# Side-chain replacements in a minibinder against a histidine phosphatase family protein

The target is a histidine phosphatase family protein from Paenibacillus.

Target sequence: MDVLVKRVDLLLVRHGTTRWNREKRYLGHTDIPLDPGGRGELAPLARELAGKAFHRIYCSDLARCRETLAIISPAHADTAIYDPRLREMDFGAWEGHTYEQLQHKPLYRQWIDSPQQVTPPGGESWADFAGRIDGFIGSLLKDVEGVCRRPAEAQTGGGAVLSRSKGMKIGGSELSRLQRIETGKAVLPGSQENETGEAALPGSKGIGDRKAALSRSQGPEDTGPESPVPPKMLIVAHGGVLRQLAVRLVPGLSFWDVYVQPGSLLRIRLSFTGETGGWDGMLVNEA

Starting binder sequence: SKDPVYRALARAMYEVLRHYPFKDVDEFMDRVEKYLLKVLREKGFGEEDIERARRHIKKYRERMEEDLPEMIPLINYFAGQE

Predicted structure:
Amino acid sequence: MDVLVKRVDLLLVRHGTTRWNREKRYLGHTDIPLDPGGRGELAPLARELAGKAFHRIYCSDLARCRETLAIISPAHADTAIYDPRLREMDFGAWEGHTYEQLQHKPLYRQWIDSPQQVTPPGGESWADFAGRIDGFIGSLLKDVEGVCRRPAEAQTGGGAVLSRSKGMKIGGSELSRLQRIETGKAVLPGSQENETGEAALPGSKGIGDRKAALSRSQGPEDTGPESPVPPKMLIVAHGGVLRQLAVRLVPGLSFWDVYVQPGSLLRIRLSFTGETGGWDGMLVNEA
Amino acid sequence: SKDPVYRALARAMYEVLRHYPFKDVDEFMDRVEKYLLKVLREKGFGEEDIERARRHIKKYRERMEEDLPEMIPLINYFAGQE
């Protein structure tokens, strides 16, 4: 039996430019808005996203990201999940300061030397930052799996049960598998459900929940079971966060390869193989 | 990246950032370039790799102008992993 490959496209947007970005000041949890130029630079992205349907929209709850979403996808701003785990790192007392202002301060030098061991005063440790990004990825992958489930498969499909979504949720093994597999080494445990022409049709094993059906019924690009266009999810966040997401989701990707200008888009296609039990990302040019 | 020139660039940025305050991106990238090219030559990399390193330096100089504060903690985090 062929392993069904399910795909979901993630569209990752870095918020538009703020005054502190232009002034090269640390900007994390401080809740400042887009500047006028930053709002104007979003028009091309708004045009590119016009008419696209998103199964799910996540957005940082900081003003600059909320404003960006309202500009690029106004029809969906009311249905987005505003998630504080998508905030940029909290730089604490260093927010609003430039490198030139901080560079000779002893604690700042210690932070540069050992960012995993030194916390910006009143800010966020690297461990806490990384931990909330990992937590968000767990929730994201749970939603991605929900998109791919079908209600009918759950009750009659061979060995697969839709309630397996709890076993496919933010289980550390699924995240570890994604993190370990830069080459797709992880094998879906359920793919061993045998090739014996299980009564469940190929789609039934990989058929997602009613959410996948809802996605089909609503999106102009998702017009039926045979649609070649993957469901899309939109994520609006910050430069550091997007780099962290990309290197975790795309096996072998270096953060040096991740380049996302303010108001620009990064595309990741997540693919699930029945043999691995995990999702592997790939940077793509277009959905 | 598994590219040894990319790894050497990441290490060079890490070493310059830790040991040398700088006034702007150009000073930072000039020091990174000097360090990187010295290391690559000492390790026996050929002219093709040297030219590739120069192209990477040019690209990252442009990126660093836009993103320096955000890049600083990432440089140290990811260089320690590569």

All structures and binding outcomes described here are computed predictions, and none has been measured.

## Helix 4 beside target Y99 and W126

The first design replaces binder L68 with valine, and L68V is predicted to destabilize the complex greatly. In the starting design, L68 sits in helix 4 and only grazes target Y99. With valine, the binder has no reliable placement on the target. So light a contact does not explain so large a loss, though a shorter, beta-branched side chain may support the helix less well. L68 stays.

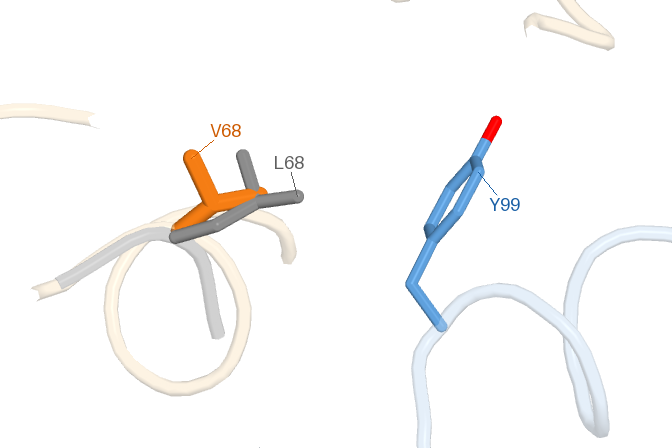
L68V laid onto the earlier design's pose, with the old side chain in gray, the new one in orange and target Y99 in blue. Each close-up shows one of several predicted models, with close polar atoms joined by dashes; some don't hold up in repeat predictions, and the text doesn't count them.

The next design combines I72Y and Y77I, and is predicted to perform worse against the target than the start. Both positions lie in helix 4, where I72 rests against target Y99 and I112, and Y77 against target Q116 and W126. The variant's pose is too uncertain to read contacts from, and neither replacement can be blamed alone. Both are dropped.

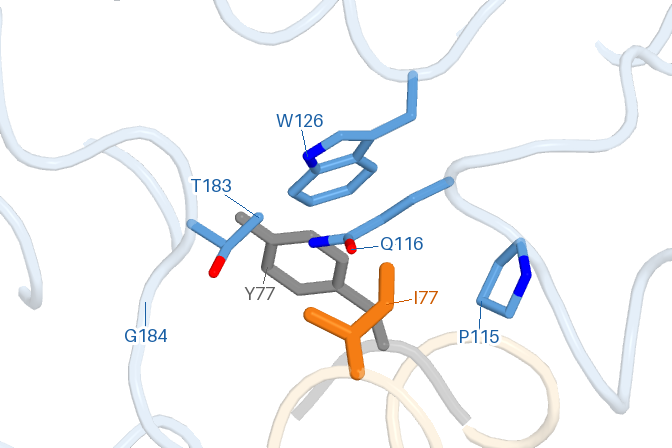
Y77I with target P115, Q116, W126, T183 and G184.

## Helix 1 and the following loop

With Y6M, predicted affinity improves greatly. Binder Y6, in helix 1, only brushes target D257, whereas M6 lies against target W256. The binder also shifts: its L68 settles on target Y99, and its E70 meets target G239 and hydrogen-bonds to the backbone of G240. Among the losses is the salt bridge from binder D67 to target R243. Flexible methionine may fit beside the tryptophan more easily than a rigid ring, although the shift could matter as much. This becomes the best design so far.

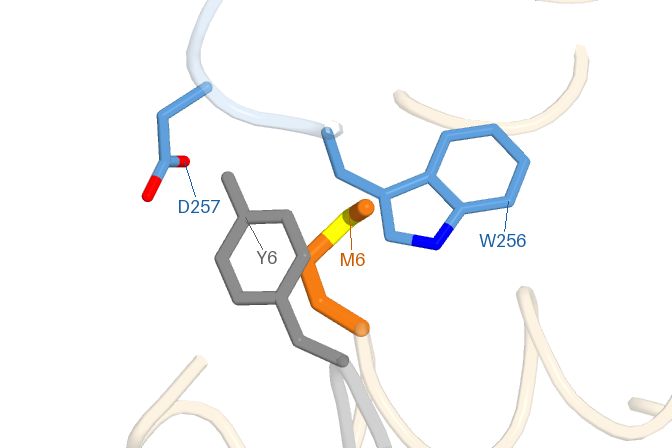
Y6M with target W256 and D257.

The model suggests that K23R leaves affinity lower than in the best design so far. Binder K23, in the loop, lightly touches target E100 and Q103, while arginine finds no lasting partner. The pose moves, separating binder L68 from target Y99 and binder L74 from target W256, although other contacts form. Since the charge is unchanged, arginine's size or shape may be responsible. K23 stays.

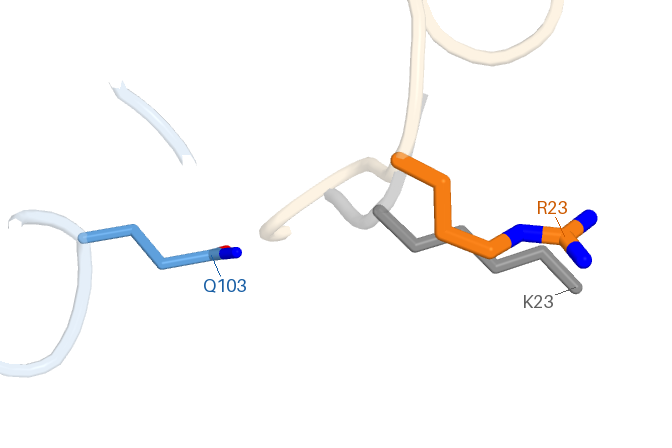
K23R with target Q103.

## Helix 4 around target P115

For N76A, the model expects binding to rise. Binder N76 hydrogen-bonds to the backbone of target I112 and sits against I112 and P115. Alanine gives up the hydrogen bond but keeps both packing contacts. As the pose shifts, binder D67 regains its salt bridge to target R243, while binder A10 leaves target W256. A small, helix-favoring side chain plausibly suits this nonpolar patch, since a hydrogen bond does not always repay the cost of taking a polar group out of water. N76A joins Y6M in the best design so far.

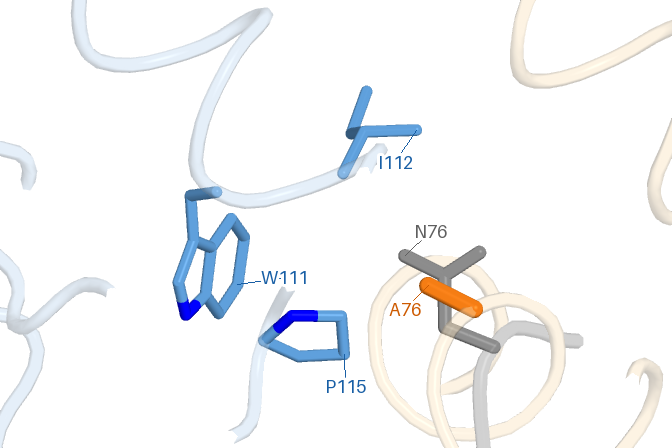
N76A with target W111, I112 and P115.

Y77H is predicted to leave the stability of the complex about the same. Binder Y77 lies against target P115, Q116 and W126. Histidine loses P115, keeps the other two and adds a hydrogen bond to W126. The trade appears even, suggesting that another aromatic ring can serve here. Y77 is retained.

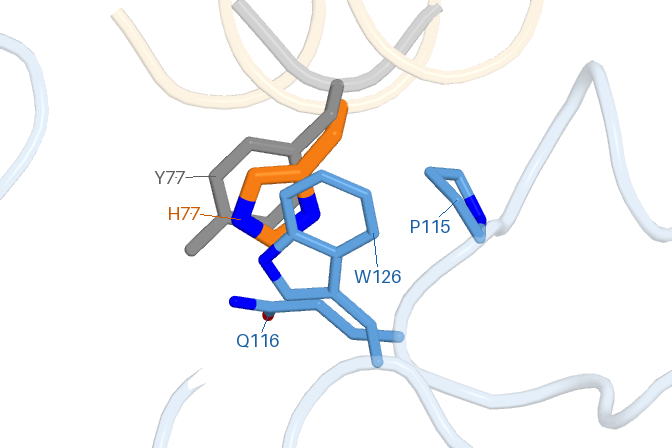
Y77H with target P115, Q116 and W126.

## Helix 3 and the loops

A design carrying R63E and D67S is predicted to perform on par with the best design so far. Binder R63, in helix 3, rests on target W256. E63 instead forms a salt bridge with target R243, touches Y259 and V260, and hydrogen-bonds to the V260 backbone. In the adjoining binder loop, S67 makes only a hydrogen bond to target R14, where D67 has salt bridges to R14 and R243 and a hydrogen bond to Q261. One acid seems to take over R243 from the other, which may explain the balance. Neither replacement is kept.

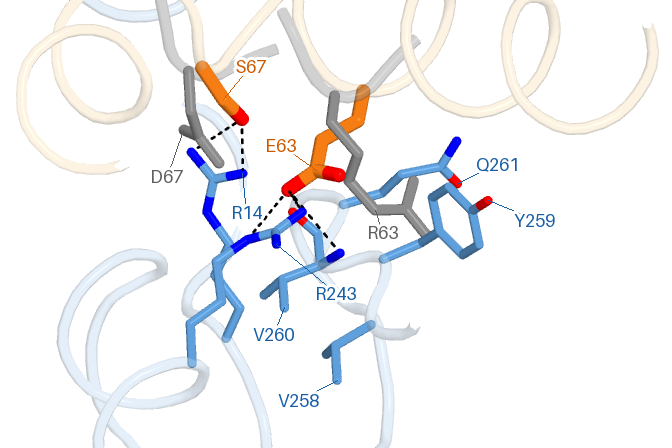
R63E and D67S, with the old binder laid onto the new pose, near target R14, R243, Y259, V260 and Q261.

With F22M, predicted affinity worsens. Binder F22, in the loop after helix 1, leans on target Y99 and makes backbone hydrogen bonds to Y99 and Q103. Methionine still touches Y99 but keeps only the bond to Q103, and neighboring binder P21 loses target R109. The flat ring may hold this loop in position better than a flexible chain does. F22 stays.

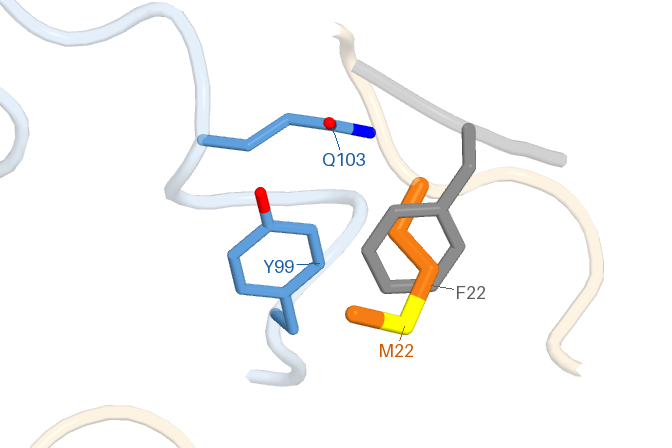
F22M, with the old binder laid onto the new pose, near target Y99 and Q103.

## Helix 4 facing target Y26 and Y99

The model suggests that P69W leaves affinity far lower than before. Binder P69, near the beginning of helix 4, fits against target K24, R25 and Y26. Tryptophan loses R25 but reaches target Y99 and adds a backbone hydrogen bond to Y26. Meanwhile, binder P21 loses target Q103 and R109, and binder F22 loses its hydrogen bond to Y99. The large ring may make its contacts at that loop's expense. P69 is retained.

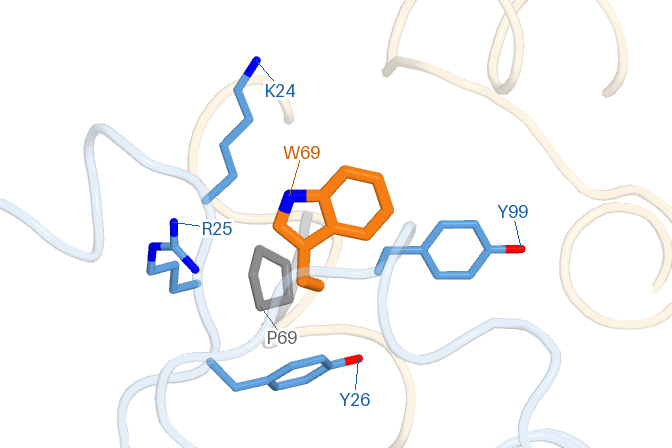
P69W with target K24, R25, Y26 and Y99.

For I72Y, now on its own, the model expects binding to fall sharply. Binder I72 spans target Y99 and I112, whereas tyrosine touches only Y99. The same contacts of binder P21 and F22 disappear as with P69W, despite gains elsewhere. Tyrosine is probably too bulky for this space, which may also have hurt the earlier design pairing it with Y77I. I72 stays.

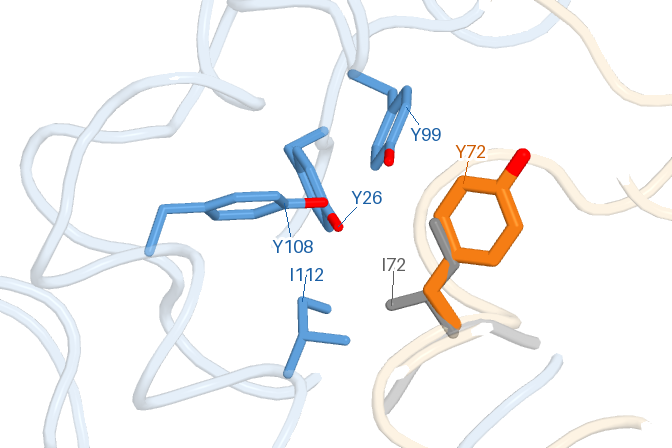
I72Y with target Y26, Y99, Y108 and I112.

## The helices around target R109, W111 and W256

L17S is predicted to destabilize the complex greatly. Binder L17, in helix 1, covers target I112 and makes a backbone hydrogen bond to target R109. With serine, no dependable pose emerges. Serine has the same backbone groups, so the likelier cause is the loss of leucine's nonpolar bulk. L17 is kept.

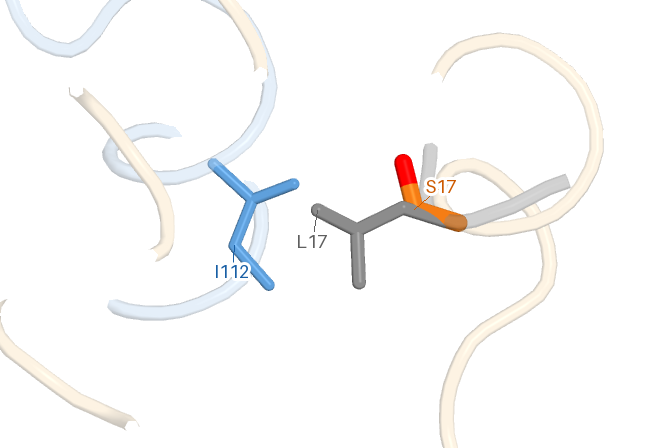
L17S laid onto the earlier design's pose, with target I112.

The design with R18K and K59E is predicted to perform about as well as the best design so far. In helix 1, binder K18 preserves arginine's salt bridge to target D113 and backbone hydrogen bond to target R109. In helix 3, binder K59 pairs with target D257, while E59 has no steady partner. Either positive side chain seems adequate at position 18, and contacts gained as the pose shifts may offset the lost salt bridge. Neither replacement is carried forward.

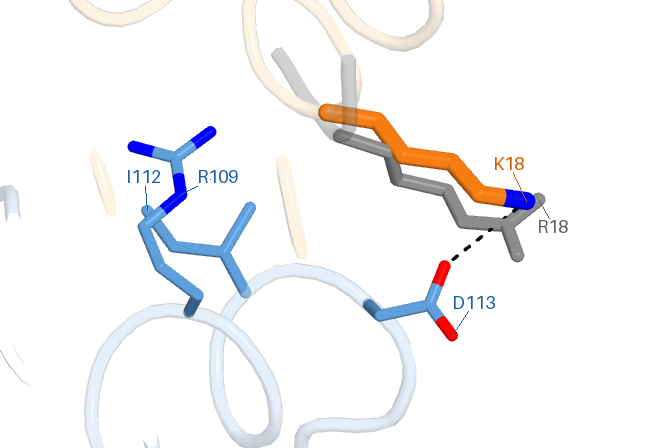
R18K with target R109, I112 and D113.

With M71D and Y77P together, predicted affinity worsens greatly. In helix 4, binder M71 lies against target F255 and W256, and binder Y77 against target P115, Q116 and W126. The variant cannot be placed with confidence. Aspartate would bring a charge to an aromatic surface, and proline removes an aromatic ring and may distort the helix. Either could account for the loss, and both are dropped.

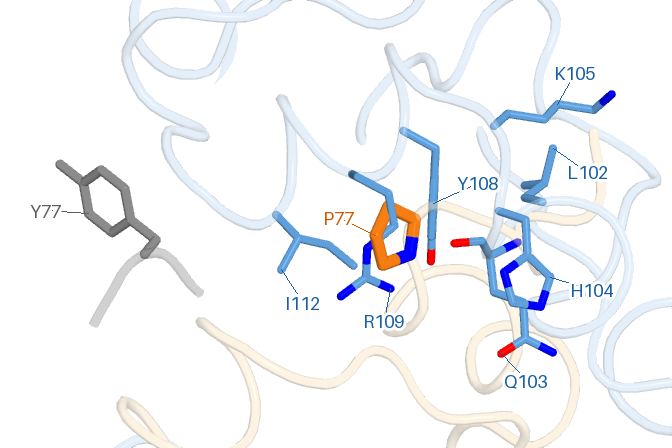
Y77P laid onto the earlier design's pose, with target residues including Q103, H104, Y108, R109 and I112.

The model suggests that H19N with P73V leaves affinity higher than before. Binder position 19, in helix 1, only skims target R109 with either side chain. In helix 4, binder P73 touches target W111, and valine reaches both W111 and F91. Binder M6, A10 and Y60 regain contacts with target W256, while the salt bridges from binder D67 to target R243 and binder E70 to target R14 are lost. Better nonpolar packing and removal of a proline within the helix are plausible reasons, but neither replacement is tested alone. Both are kept.

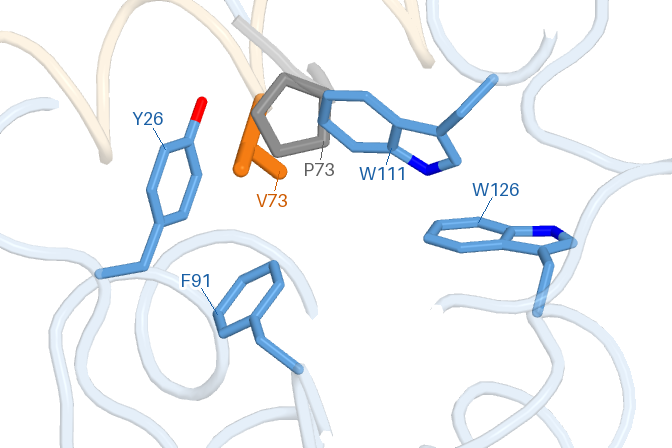
P73V with target Y26, F91, W111 and W126.

## The whole interface

The best design overall carries Y6M, H19N, P73V and N76A. Its modelled interface is confident, and it is predicted to bind far better than the start.

Final binder sequence: SKDPVMRALARAMYEVLRNYPFKDVDEFMDRVEKYLLKVLREKGFGEEDIERARRHIKKYRERMEEDLPEMIVLIAYFAGQE

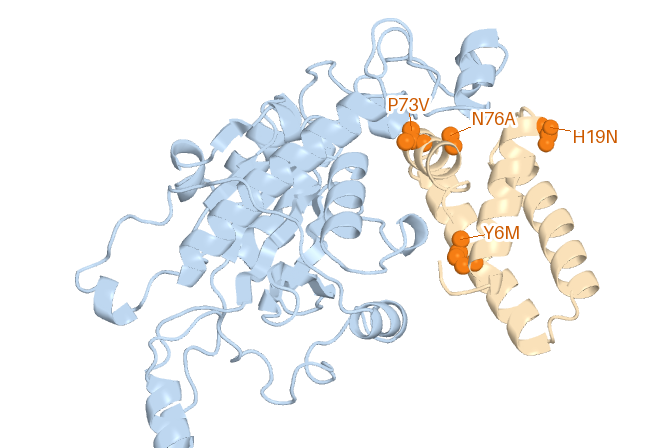
The final complex, with the target in pale blue, the binder in pale orange and side chains that differ from the start as orange spheres.

The predictions favor a binder that surrounds target W256 with nonpolar side chains, here M6, A10, M13, L74 and I75. Along binder helix 4, they favor leucine at 68, compact proline at 69, isoleucine at 72, small alanine at 76 and an aromatic ring at 77. Valine at 73 is favored in company with N19. Binder L17 supplies nonpolar bulk against target I112, and binder F22 a ring against target Y99.

Charged contacts look more adaptable. The favored designs offer acidic side chains to target R14 and R243 and a positive one to target D113, but the exact pairings can vary. In the binder, the predictions argue against large rings at 69 or 72, shortening L17 or L68, methionine at 22, arginine at 23, and combining a negative charge at 71 with proline at 77.